# A nanobody at the surface of a Nudix hydrolase

Our target was a Nudix hydrolase domain-containing protein from Bacillales, possibly a single domain of it. The site combined several strands with neighbouring loops, and our binder, a nanobody, reached it with all three of its complementarity-determining regions, or CDRs.

The target sequence: MKEWFGSAAICINENKEVLMVKGSNSESWAIPSGGIEQGETPEECCIREVKEETGYDIVIEDSLFIKETEIKGYKVKTYYFKVKKTGESAGINDPDNIIVDAGWKSLRDIQNIQHAYLEDLEILEKFLK

The starting nanobody: DVQLVESGGGLVQAGGSLGLSCAASGTRGTMWEMGWYRQAPGKQREMVATSTRSGITDYADSAKGRFTISRDNAKNTVYLQMNSLKPEDTAVYYCNYVVLDIDGVLTSYWGQGTQVTVSS

A model of the two together, with the target as the first chain:
Amino acid sequence: MKEWFGSAAICINENKEVLMVKGSNSESWAIPSGGIEQGETPEECCIREVKEETGYDIVIEDSLFIKETEIKGYKVKTYYFKVKKTGESAGINDPDNIIVDAGWKSLRDIQNIQHAYLEDLEILEKFLK
Amino acid sequence: DVQLVESGGGLVQAGGSLGLSCAASGTRGTMWEMGWYRQAPGKQREMVATSTRSGITDYADSAKGRFTISRDNAKNTVYLQMNSLKPEDTAVYYCNYVVLDIDGVLTSYWGQGTQVTVSS
């Protein structure tokens, strides 16, 4: 089975809010994430995707787990990281042209929005409680 | 609008080489995979070579050892170097570009195709 690799970032600010992004053709929210590029480590991908999709610079605090799923005959492995922002956003610069909004979501917010990856909700709740 | 611009097809003698390229523009979504497929007269379209975003490649048995897929992610361009060509490689070659959107939906885009003809 062919493999596909990605990274995802759980970034929580001082107000117990998680950083999430929204695409232009969707009402769904997700944590910043994307595909690992050739020659890139999972950590480098995580940092790059957060910067592109939200404008924040981050440092990796922890490697959390690898989410494994199957999509159209691929084994998809997504590295999840706990991260910390190191400053203010420089604005979205998304070369994939799909991210139009980034925002901080509280526990109440994540329980009332649509999630692109519903399996992430339980994980995010644990970090925000 | 999405555009896939293929080039490099043509007529070549058996044993020869040919390089194909395909540039993608106007795409929305994370590039999931790029690749080359081909369709010979009277046959179904078949995979020739693919490359994922991270550089994981896959080749049809008929292509292994003779064809090489490569990519330039900055230019959204995929290449197929075809060496040791045989008459059975004669086909229309199609570029394929697959994107993943934020909702986890994969969308496939196809080029118009470029003819490769290998004479004996």

At the outset, CDR1 lay against target strand residues Lys2, Trp4 and Tyr74 and reached the loop around Asp96. CDR2 met the target's N-terminal strand and its stretch from Gly35 to Gln38, while CDR3 touched the target around Gly23, Ser26 and Ile71. Numbering is sequential along each chain and follows no antibody scheme.

Every structure, and every gain, loss or tie I describe, was a computational estimate rather than a measurement. A script made each variant by editing the best nanobody so far, which I'll call the incumbent.

## The three loops and their footholds

In the Gly29→Trp/Met31→Val/Arg53→Gln/Leu106→Gln variant, the predicted bond with the target was far weaker than in the starting design. Gly29 had shared a backbone hydrogen bond with target Asp96, Arg53 had formed a salt bridge with target Glu37, and Leu106 had rested on target Ile71 and Lys72. Met31 had only grazed target Trp4. The variant could not be placed reliably, so I can't say which change mattered.

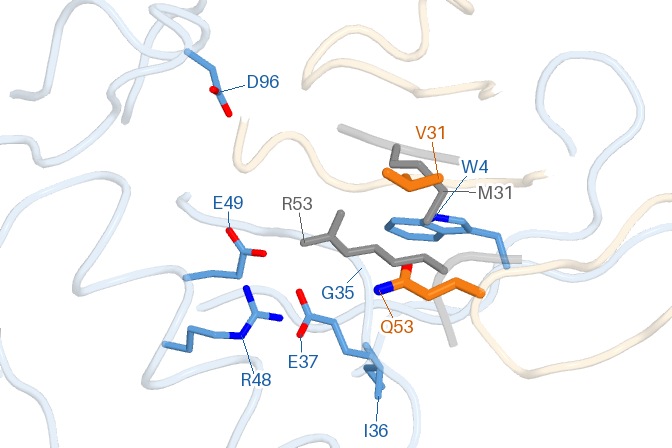
Arg53→Gln and Met31→Val near target Trp4 and Glu37, with old side chains in gray, new ones in orange and target residues in blue. Here and below, any dashes link polar atoms that lie close in one sampled model; the text follows the consensus of the predictions, so the two can differ.

With Arg28→Tyr/Ile56→Thr/Asp103→Gly/Gly104→Val, the nanobody was predicted to bind much less tightly. Arg28 had hydrogen-bonded to target Ser24 and Asn97, and Asp103 to target Ser26. Ile56 had leaned on target Phe5, and Gly104 had skimmed target Tyr117. Losing those polar partners may have hurt, but no dependable complex emerged to show it.

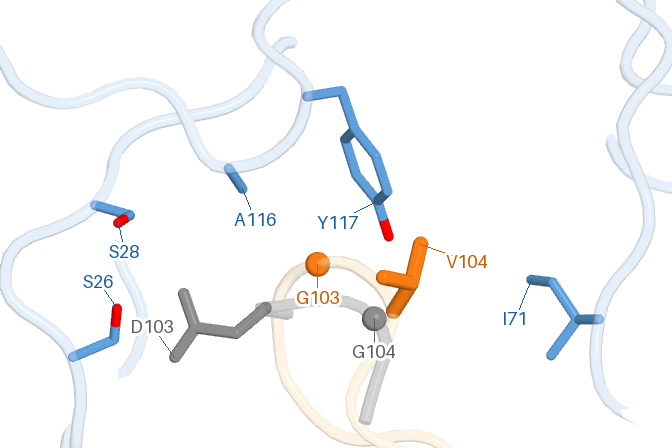
Gly104→Val and Asp103→Gly, laid onto the earlier pose, near target Ser26, Ile71 and Tyr117.

Next came Arg53→Met, and computed affinity worsened. Besides its salt bridge, the arginine had lain along target Trp4 and Gly35 through Glu37, hydrogen-bonding to the Gly35 backbone. Methionine removed a positive charge close to target Arg48 but could not supply those polar side-chain bonds. Perhaps that was a poor trade, although the new pose was uncertain.

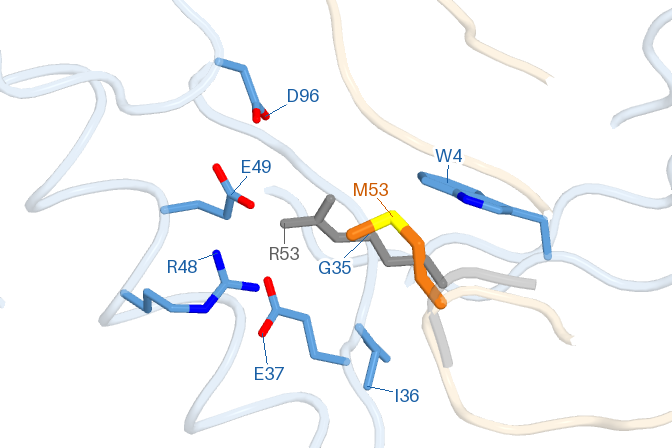
Arg53→Met among target Trp4, Gly35, Glu37 and Arg48.

For Trp32→Met, predicted affinity was greatly improved, and this variant became the incumbent. Tryptophan had touched target Trp4, Ile71, Tyr74 and Val76. Methionine kept only the aromatic partners, along with the backbone hydrogen bond to target Trp4.

Meanwhile, binder Glu33, Leu100 and Leu106 gained packing against target Lys2, Ile71 and Tyr74, respectively, though Thr30 lost its bond to target Asp96 and Thr52 eased off target Trp4. My inference is that a slimmer, flexible, still hydrophobic side chain let its neighbours settle closer.

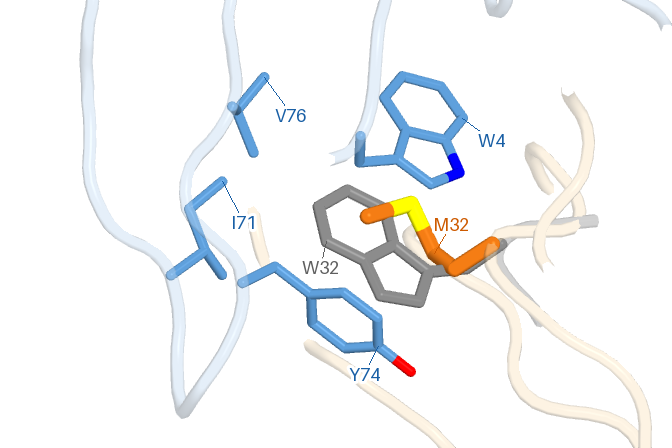
Trp32→Met beside target Trp4, Ile71, Tyr74 and Val76.

Ile102→Val registered as making little difference to predicted affinity and was not carried forward. Isoleucine had sat against target Lys22 and Gly23, whereas the shorter valine met target Ser26 and Ile98. One small patch of packing apparently stood in for another.

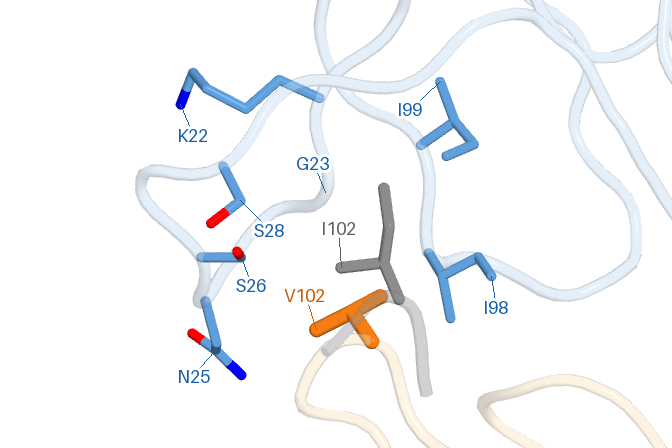
Ile102→Val with target Lys22, Gly23, Ser26 and Ile98.

In the Met32→Asp/Thr52→Asn/Asp103→Asn/Leu106→Trp variant, modelled binding was far weaker than in the incumbent. Asp32 scarcely reached target Trp4, having lost methionine's packing and backbone bond, and Trp106 lacked leucine's contact with target Tyr74. Gly29 also lost its bond to target Asp96, which paired with binder Arg28 instead.

Asn103 still bonded to target Ser26, and Asn52 gained contacts with target Glu3 and Trp4. I suspect the cost of putting a charge at position 32 beside aromatic rings, but that edit was never isolated.

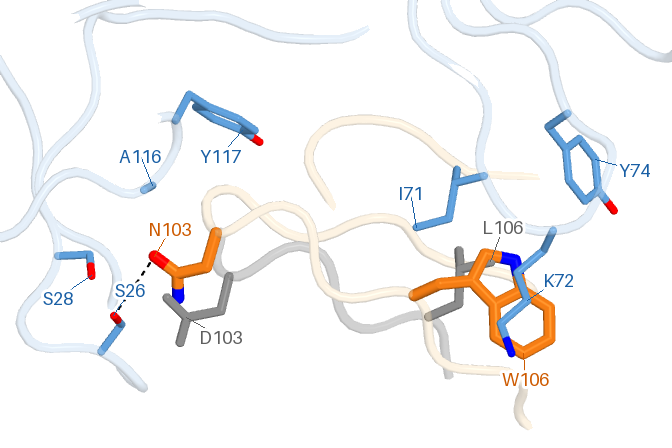
Leu106→Trp and Asp103→Asn near target Ser26, Ile71, Lys72 and Tyr74.

## Around target Lys2, Trp4 and Tyr74

With Thr50→Glu/Ser54→Met/Asp103→Gln/Leu106→Gly, the nanobody was expected to hold the target far less tightly. Thr50 had been at the fringe of target Lys2, Ser54 had paired backbones with target Ile36, and Asp103 had bonded to target Ser26. Glycine removed the leucine side chain that had spanned target Ile71, Lys72 and Tyr74. That was one plausible cost, though no trustworthy pose was available to check.

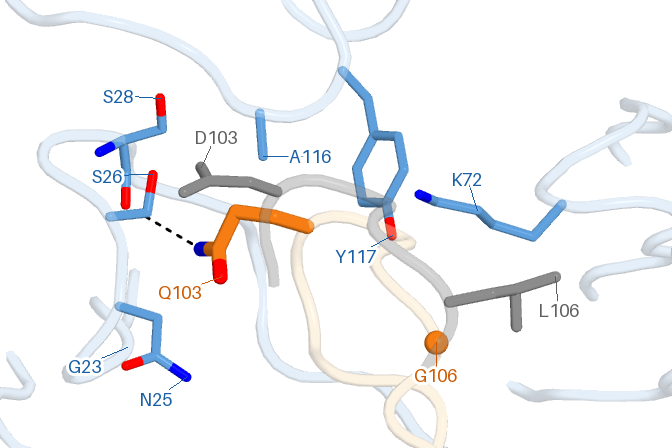
Asp103→Gln and Leu106→Gly near target Ser26, Lys72 and Tyr117.

Then came Glu33→Asp alone, and predicted affinity fell sharply. Glutamate had packed against target Lys2 and Tyr74, forming a salt bridge with the first and a hydrogen bond with the second. Aspartate offered the same charge on a side chain one carbon shorter, and the complex became uncertain. With the surrounding residues as they stood in this incumbent, the extra reach may have mattered.

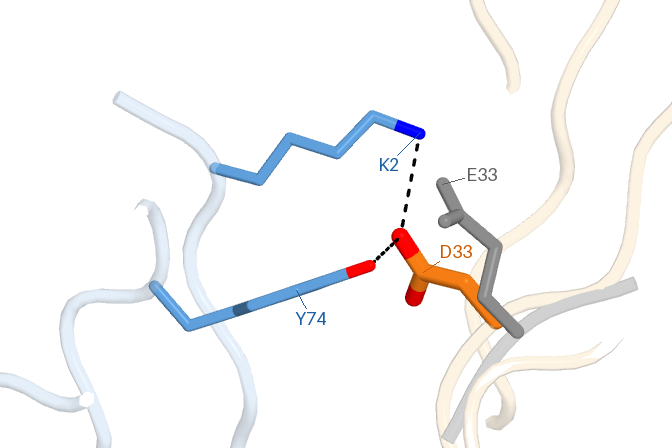
Glu33→Asp beside target Lys2 and Tyr74.

For Arg28→Ser/Glu33→Phe/Val98→Met/Asp103→Tyr, computed affinity was severely compromised. Phenylalanine could not replace the salt bridge to target Lys2, and the side chains bonding to target Ser24, Asn97 and Ser26 changed too. Val98 had only brushed target Tyr74. Lost polar pairing seemed a reasonable explanation, but the variant found no convincing position.

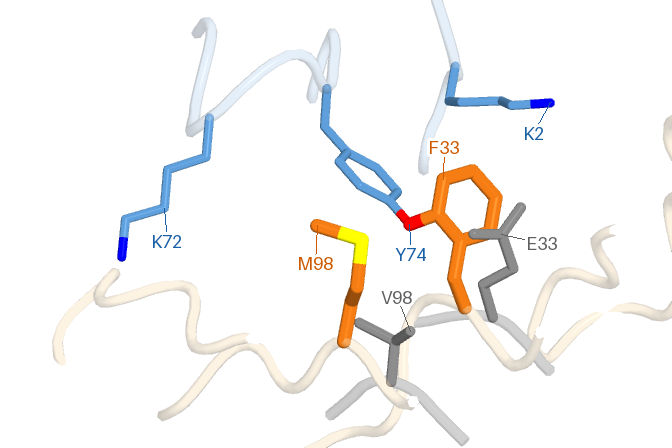
Glu33→Phe and Val98→Met with target Lys2, Lys72 and Tyr74.

Arg28→Gln/Met31→Tyr/Met32→Asn/Gly55→Thr was flagged for a large predicted loss of affinity. Met31 and Gly55 had made only glancing contact, with target Trp4 and Gln38 respectively. Arg28 had supplied hydrogen bonds, and Met32 had nestled against target Trp4 and Tyr74. Polar asparagine may have suited those rings poorly, but with several edits and an unresolved pose, that remained a guess.

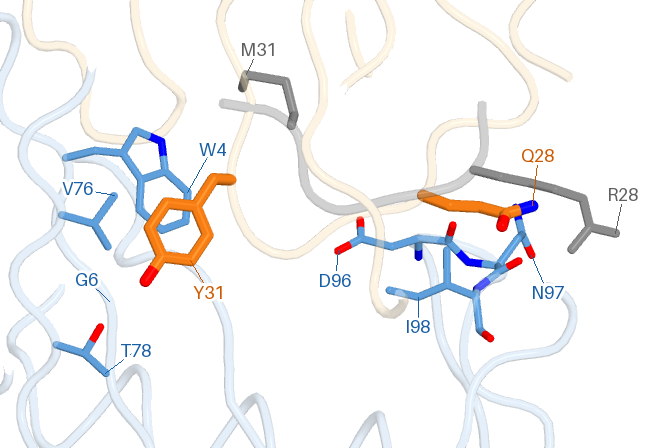
Met31→Tyr and Arg28→Gln, laid onto the earlier pose, near target Trp4, Asp96 and Asn97.

## The target's Gly35 to Gln38 stretch and Asp96 loop

In the Gly55→Asn variant, the modelled bond with the target was about as strong as in the incumbent, which stayed. Asparagine rested against target Gln38, which glycine had hardly reached. An added contact with a flexible polar side chain was apparently worth little.

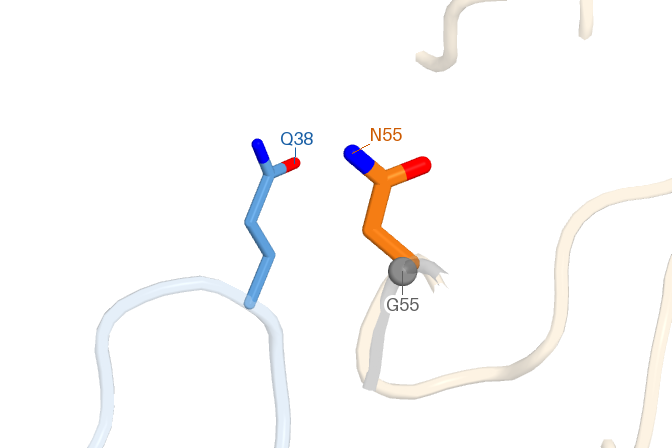
Gly55→Asn next to target Gln38.

With Gly29→Ser/Glu33→Asp/Arg53→Pro/Ser54→Lys, the nanobody was predicted to bind far more loosely. Binder positions 29, 53 and 54 had made backbone hydrogen bonds with target Asp96, Gln38 and Ile36, respectively. Proline, rigid and lacking an amide hydrogen, may have disturbed that pairing in CDR2. However, the shorter acid facing target Lys2 had already been costly alone, and no reliable structure separated the possibilities.

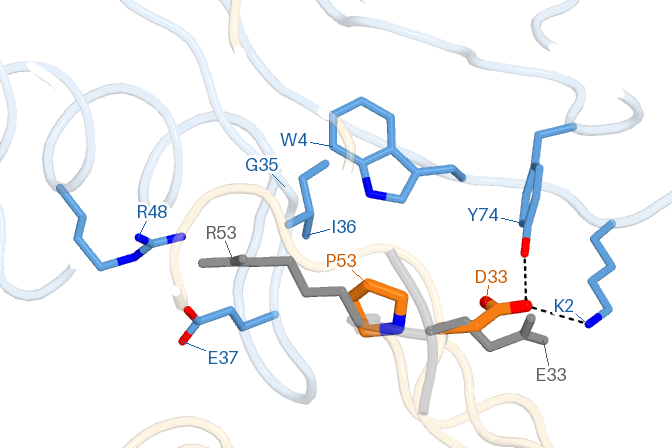
Arg53→Pro and Glu33→Asp near target Lys2, Ile36, Glu37 and Tyr74.

The next entry was Arg28→Lys/Glu33→Asp/Arg53→Leu/Leu100→Met. Predicted affinity improved, and all four edits passed into the new incumbent. Asp33 retained the salt bridge to target Lys2 and the hydrogen bond to target Tyr74. Leu53 lay along target Gly35 through Glu37, giving up arginine's salt bridges but also its like-charge approach to target Arg48. Lys28 lost its predecessor's hydrogen bonds, and Met100 drew away from target Ile71.

Elsewhere, the backbones of Met31 and Ile102 gained hydrogen bonds to target Trp4 and Tyr117, respectively. Recall that Glu33→Asp alone had fared badly, and that merely removing the charge at 53 with methionine had also hurt. Perhaps this combination reseated the loops so that a shorter acid sufficed, but no single edit earned the credit.

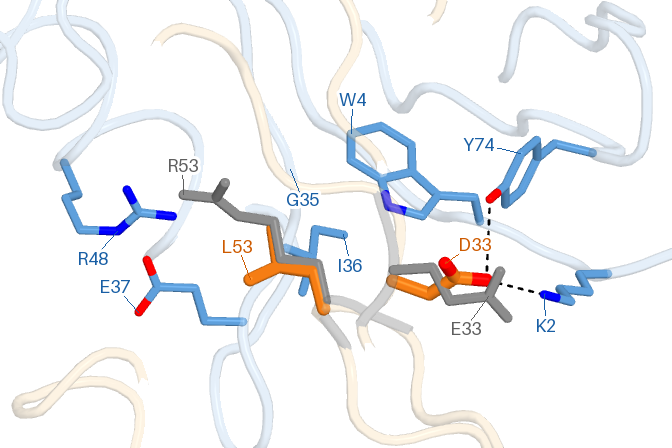
Arg53→Leu and Glu33→Asp with target Lys2, Glu37, Arg48 and Tyr74.

For Gly29→His, expected affinity was heavily compromised. Glycine's backbone bond to target Asp96 disappeared, and histidine made only faint contact there. Met31 and Met32 also lost their backbone bonds to target Trp4, while binder Asn73 picked up contact with target Glu37. I infer that adding a side chain here displaced the adjoining stretch of CDR1.

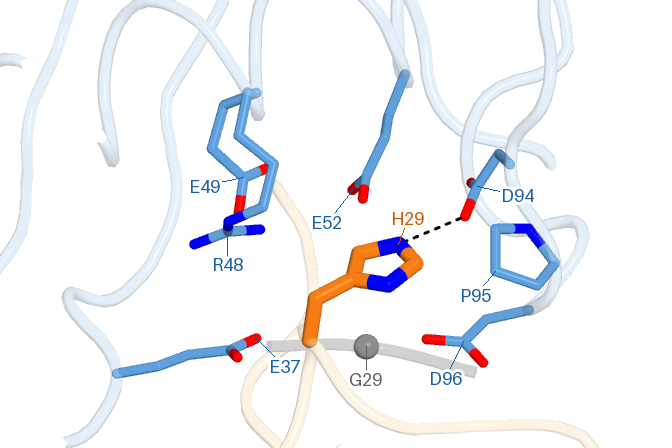
Gly29→His, with the old binder laid onto the new pose, near target Glu37, Arg48 and Asp96.

Met32→Gln/Leu53→Arg/Ile56→Thr/Val98→Gln came back as a steep predicted loss of affinity. Each edit made a hydrophobic contact residue more polar. Met32 had covered target Trp4 and Tyr74, Leu53 target Gly35 through Glu37, Ile56 target Glu3 and Phe5, and Val98 target Tyr74. Poorer packing was a likely cause, although the new arrangement could not be established.

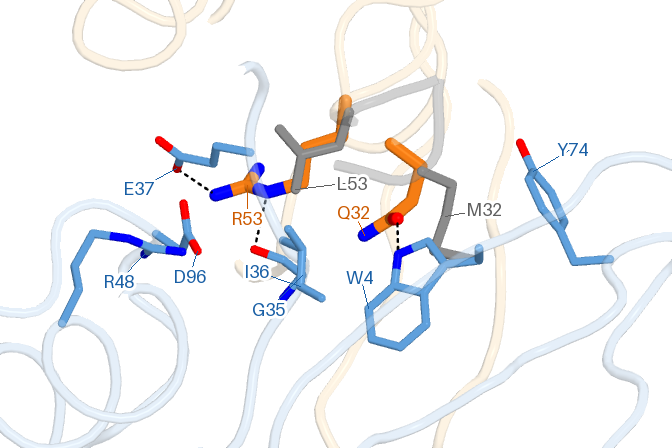
Leu53→Arg and Met32→Gln among target Trp4, Glu37, Arg48 and Tyr74.

## Where CDR2 and CDR3 met the target

In the Thr52→Val/Val99→Thr/Ile102→Ser/Gly104→Val variant, the predicted bond was stronger, making it the incumbent. Val52 settled against target Lys2 and Trp4, where the similarly shaped but polar threonine had made little contact. Val104 filled out against target Ile71, Ala116 and Tyr117. Thr99, like the valine before it, had no steady target partner.

In exchange, Ser102 gave up isoleucine's packing around target Val21 through Gly23 and its backbone bond to target Tyr117, and Leu106 left target Ile71. The new valines may have outweighed those losses, though neither was tested alone and Gly104→Val had also appeared in a much poorer variant.

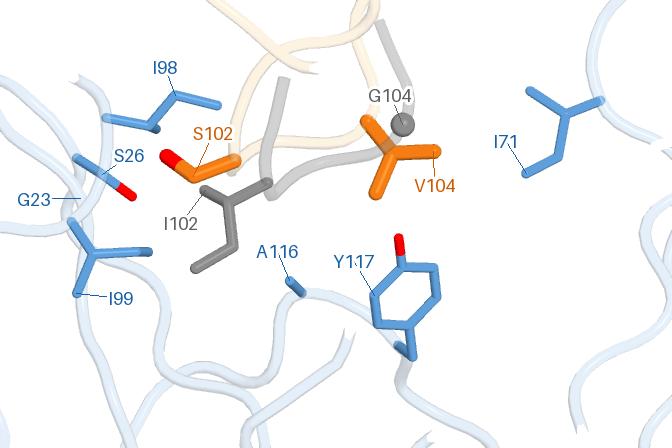
Ile102→Ser and Gly104→Val near target Gly23, Ile71, Ala116 and Tyr117.

With Gly29→Ala/Thr50→Ile/Leu53→Phe/Ser102→Gly, the nanobody was computed to bind much less tightly. Gly29 had bonded to target Asp96, Thr50 had touched target Lys2, and Leu53 had fitted against target Trp4 and Gly35 through Glu37. Ser102 had been only loosely engaged. Enlarging the first three may have crowded the interface, but the pose was too uncertain to tell.

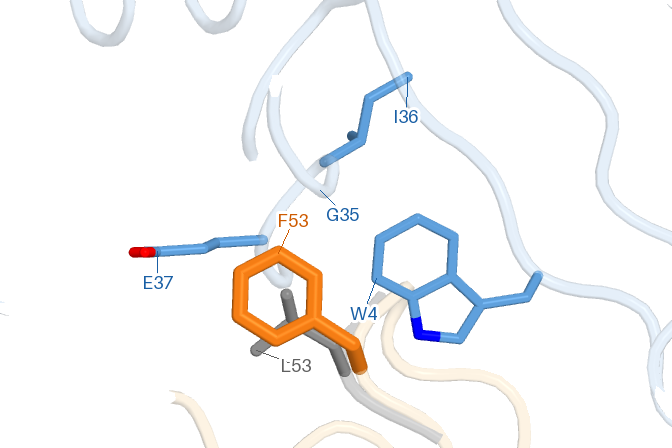
Leu53→Phe, laid onto the earlier pose, beside target Trp4, Gly35, Ile36 and Glu37.

## The interface as a whole

The best design carried Arg28→Lys/Trp32→Met/Glu33→Asp/Thr52→Val/Arg53→Leu/Val99→Thr/Leu100→Met/Ile102→Ser/Gly104→Val. It was predicted to bind far better than the start, with a confidently modelled interface.

Its sequence: DVQLVESGGGLVQAGGSLGLSCAASGTKGTMMDMGWYRQAPGKQREMVATSVLSGITDYADSAKGRFTISRDNAKNTVYLQMNSLKPEDTAVYYCNYVTMDSDVVLTSYWGQGTQVTVSS

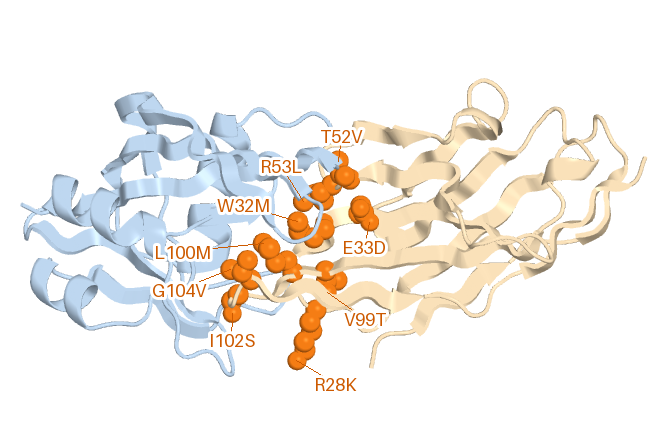
The final complex, with the target in pale blue, the nanobody in pale orange and side chains that differ from the start as orange spheres.

So what did this target want? In CDR1, the predictions favored close backbone contact, with Gly29 bonded to target Asp96 and positions 31 and 32 bonded to target Trp4. They preferred methionine to tryptophan at 32, against target Trp4 and Tyr74, the only gain traced to a single edit. They also favored an acid at 33 linking target Lys2 and Tyr74, with aspartate succeeding only alongside other changes.

Around that core, they favored modest aliphatic side chains: Val52 and Leu53 by target Trp4, Ile56 on target Phe5, and Val104 against target Ile71, Ala116 and Tyr117. Asp103 supplied a hydrogen bond to target Ser26, and Leu106 rested on target Tyr74. Those preferences came largely from combined edits and were less certain. Binder positions 55 and 102 tolerated some change.

The predictions argued against replacing Gly29, putting polar residues at 32, removing the acid at 33, or making several hydrophobic contacts polar at once.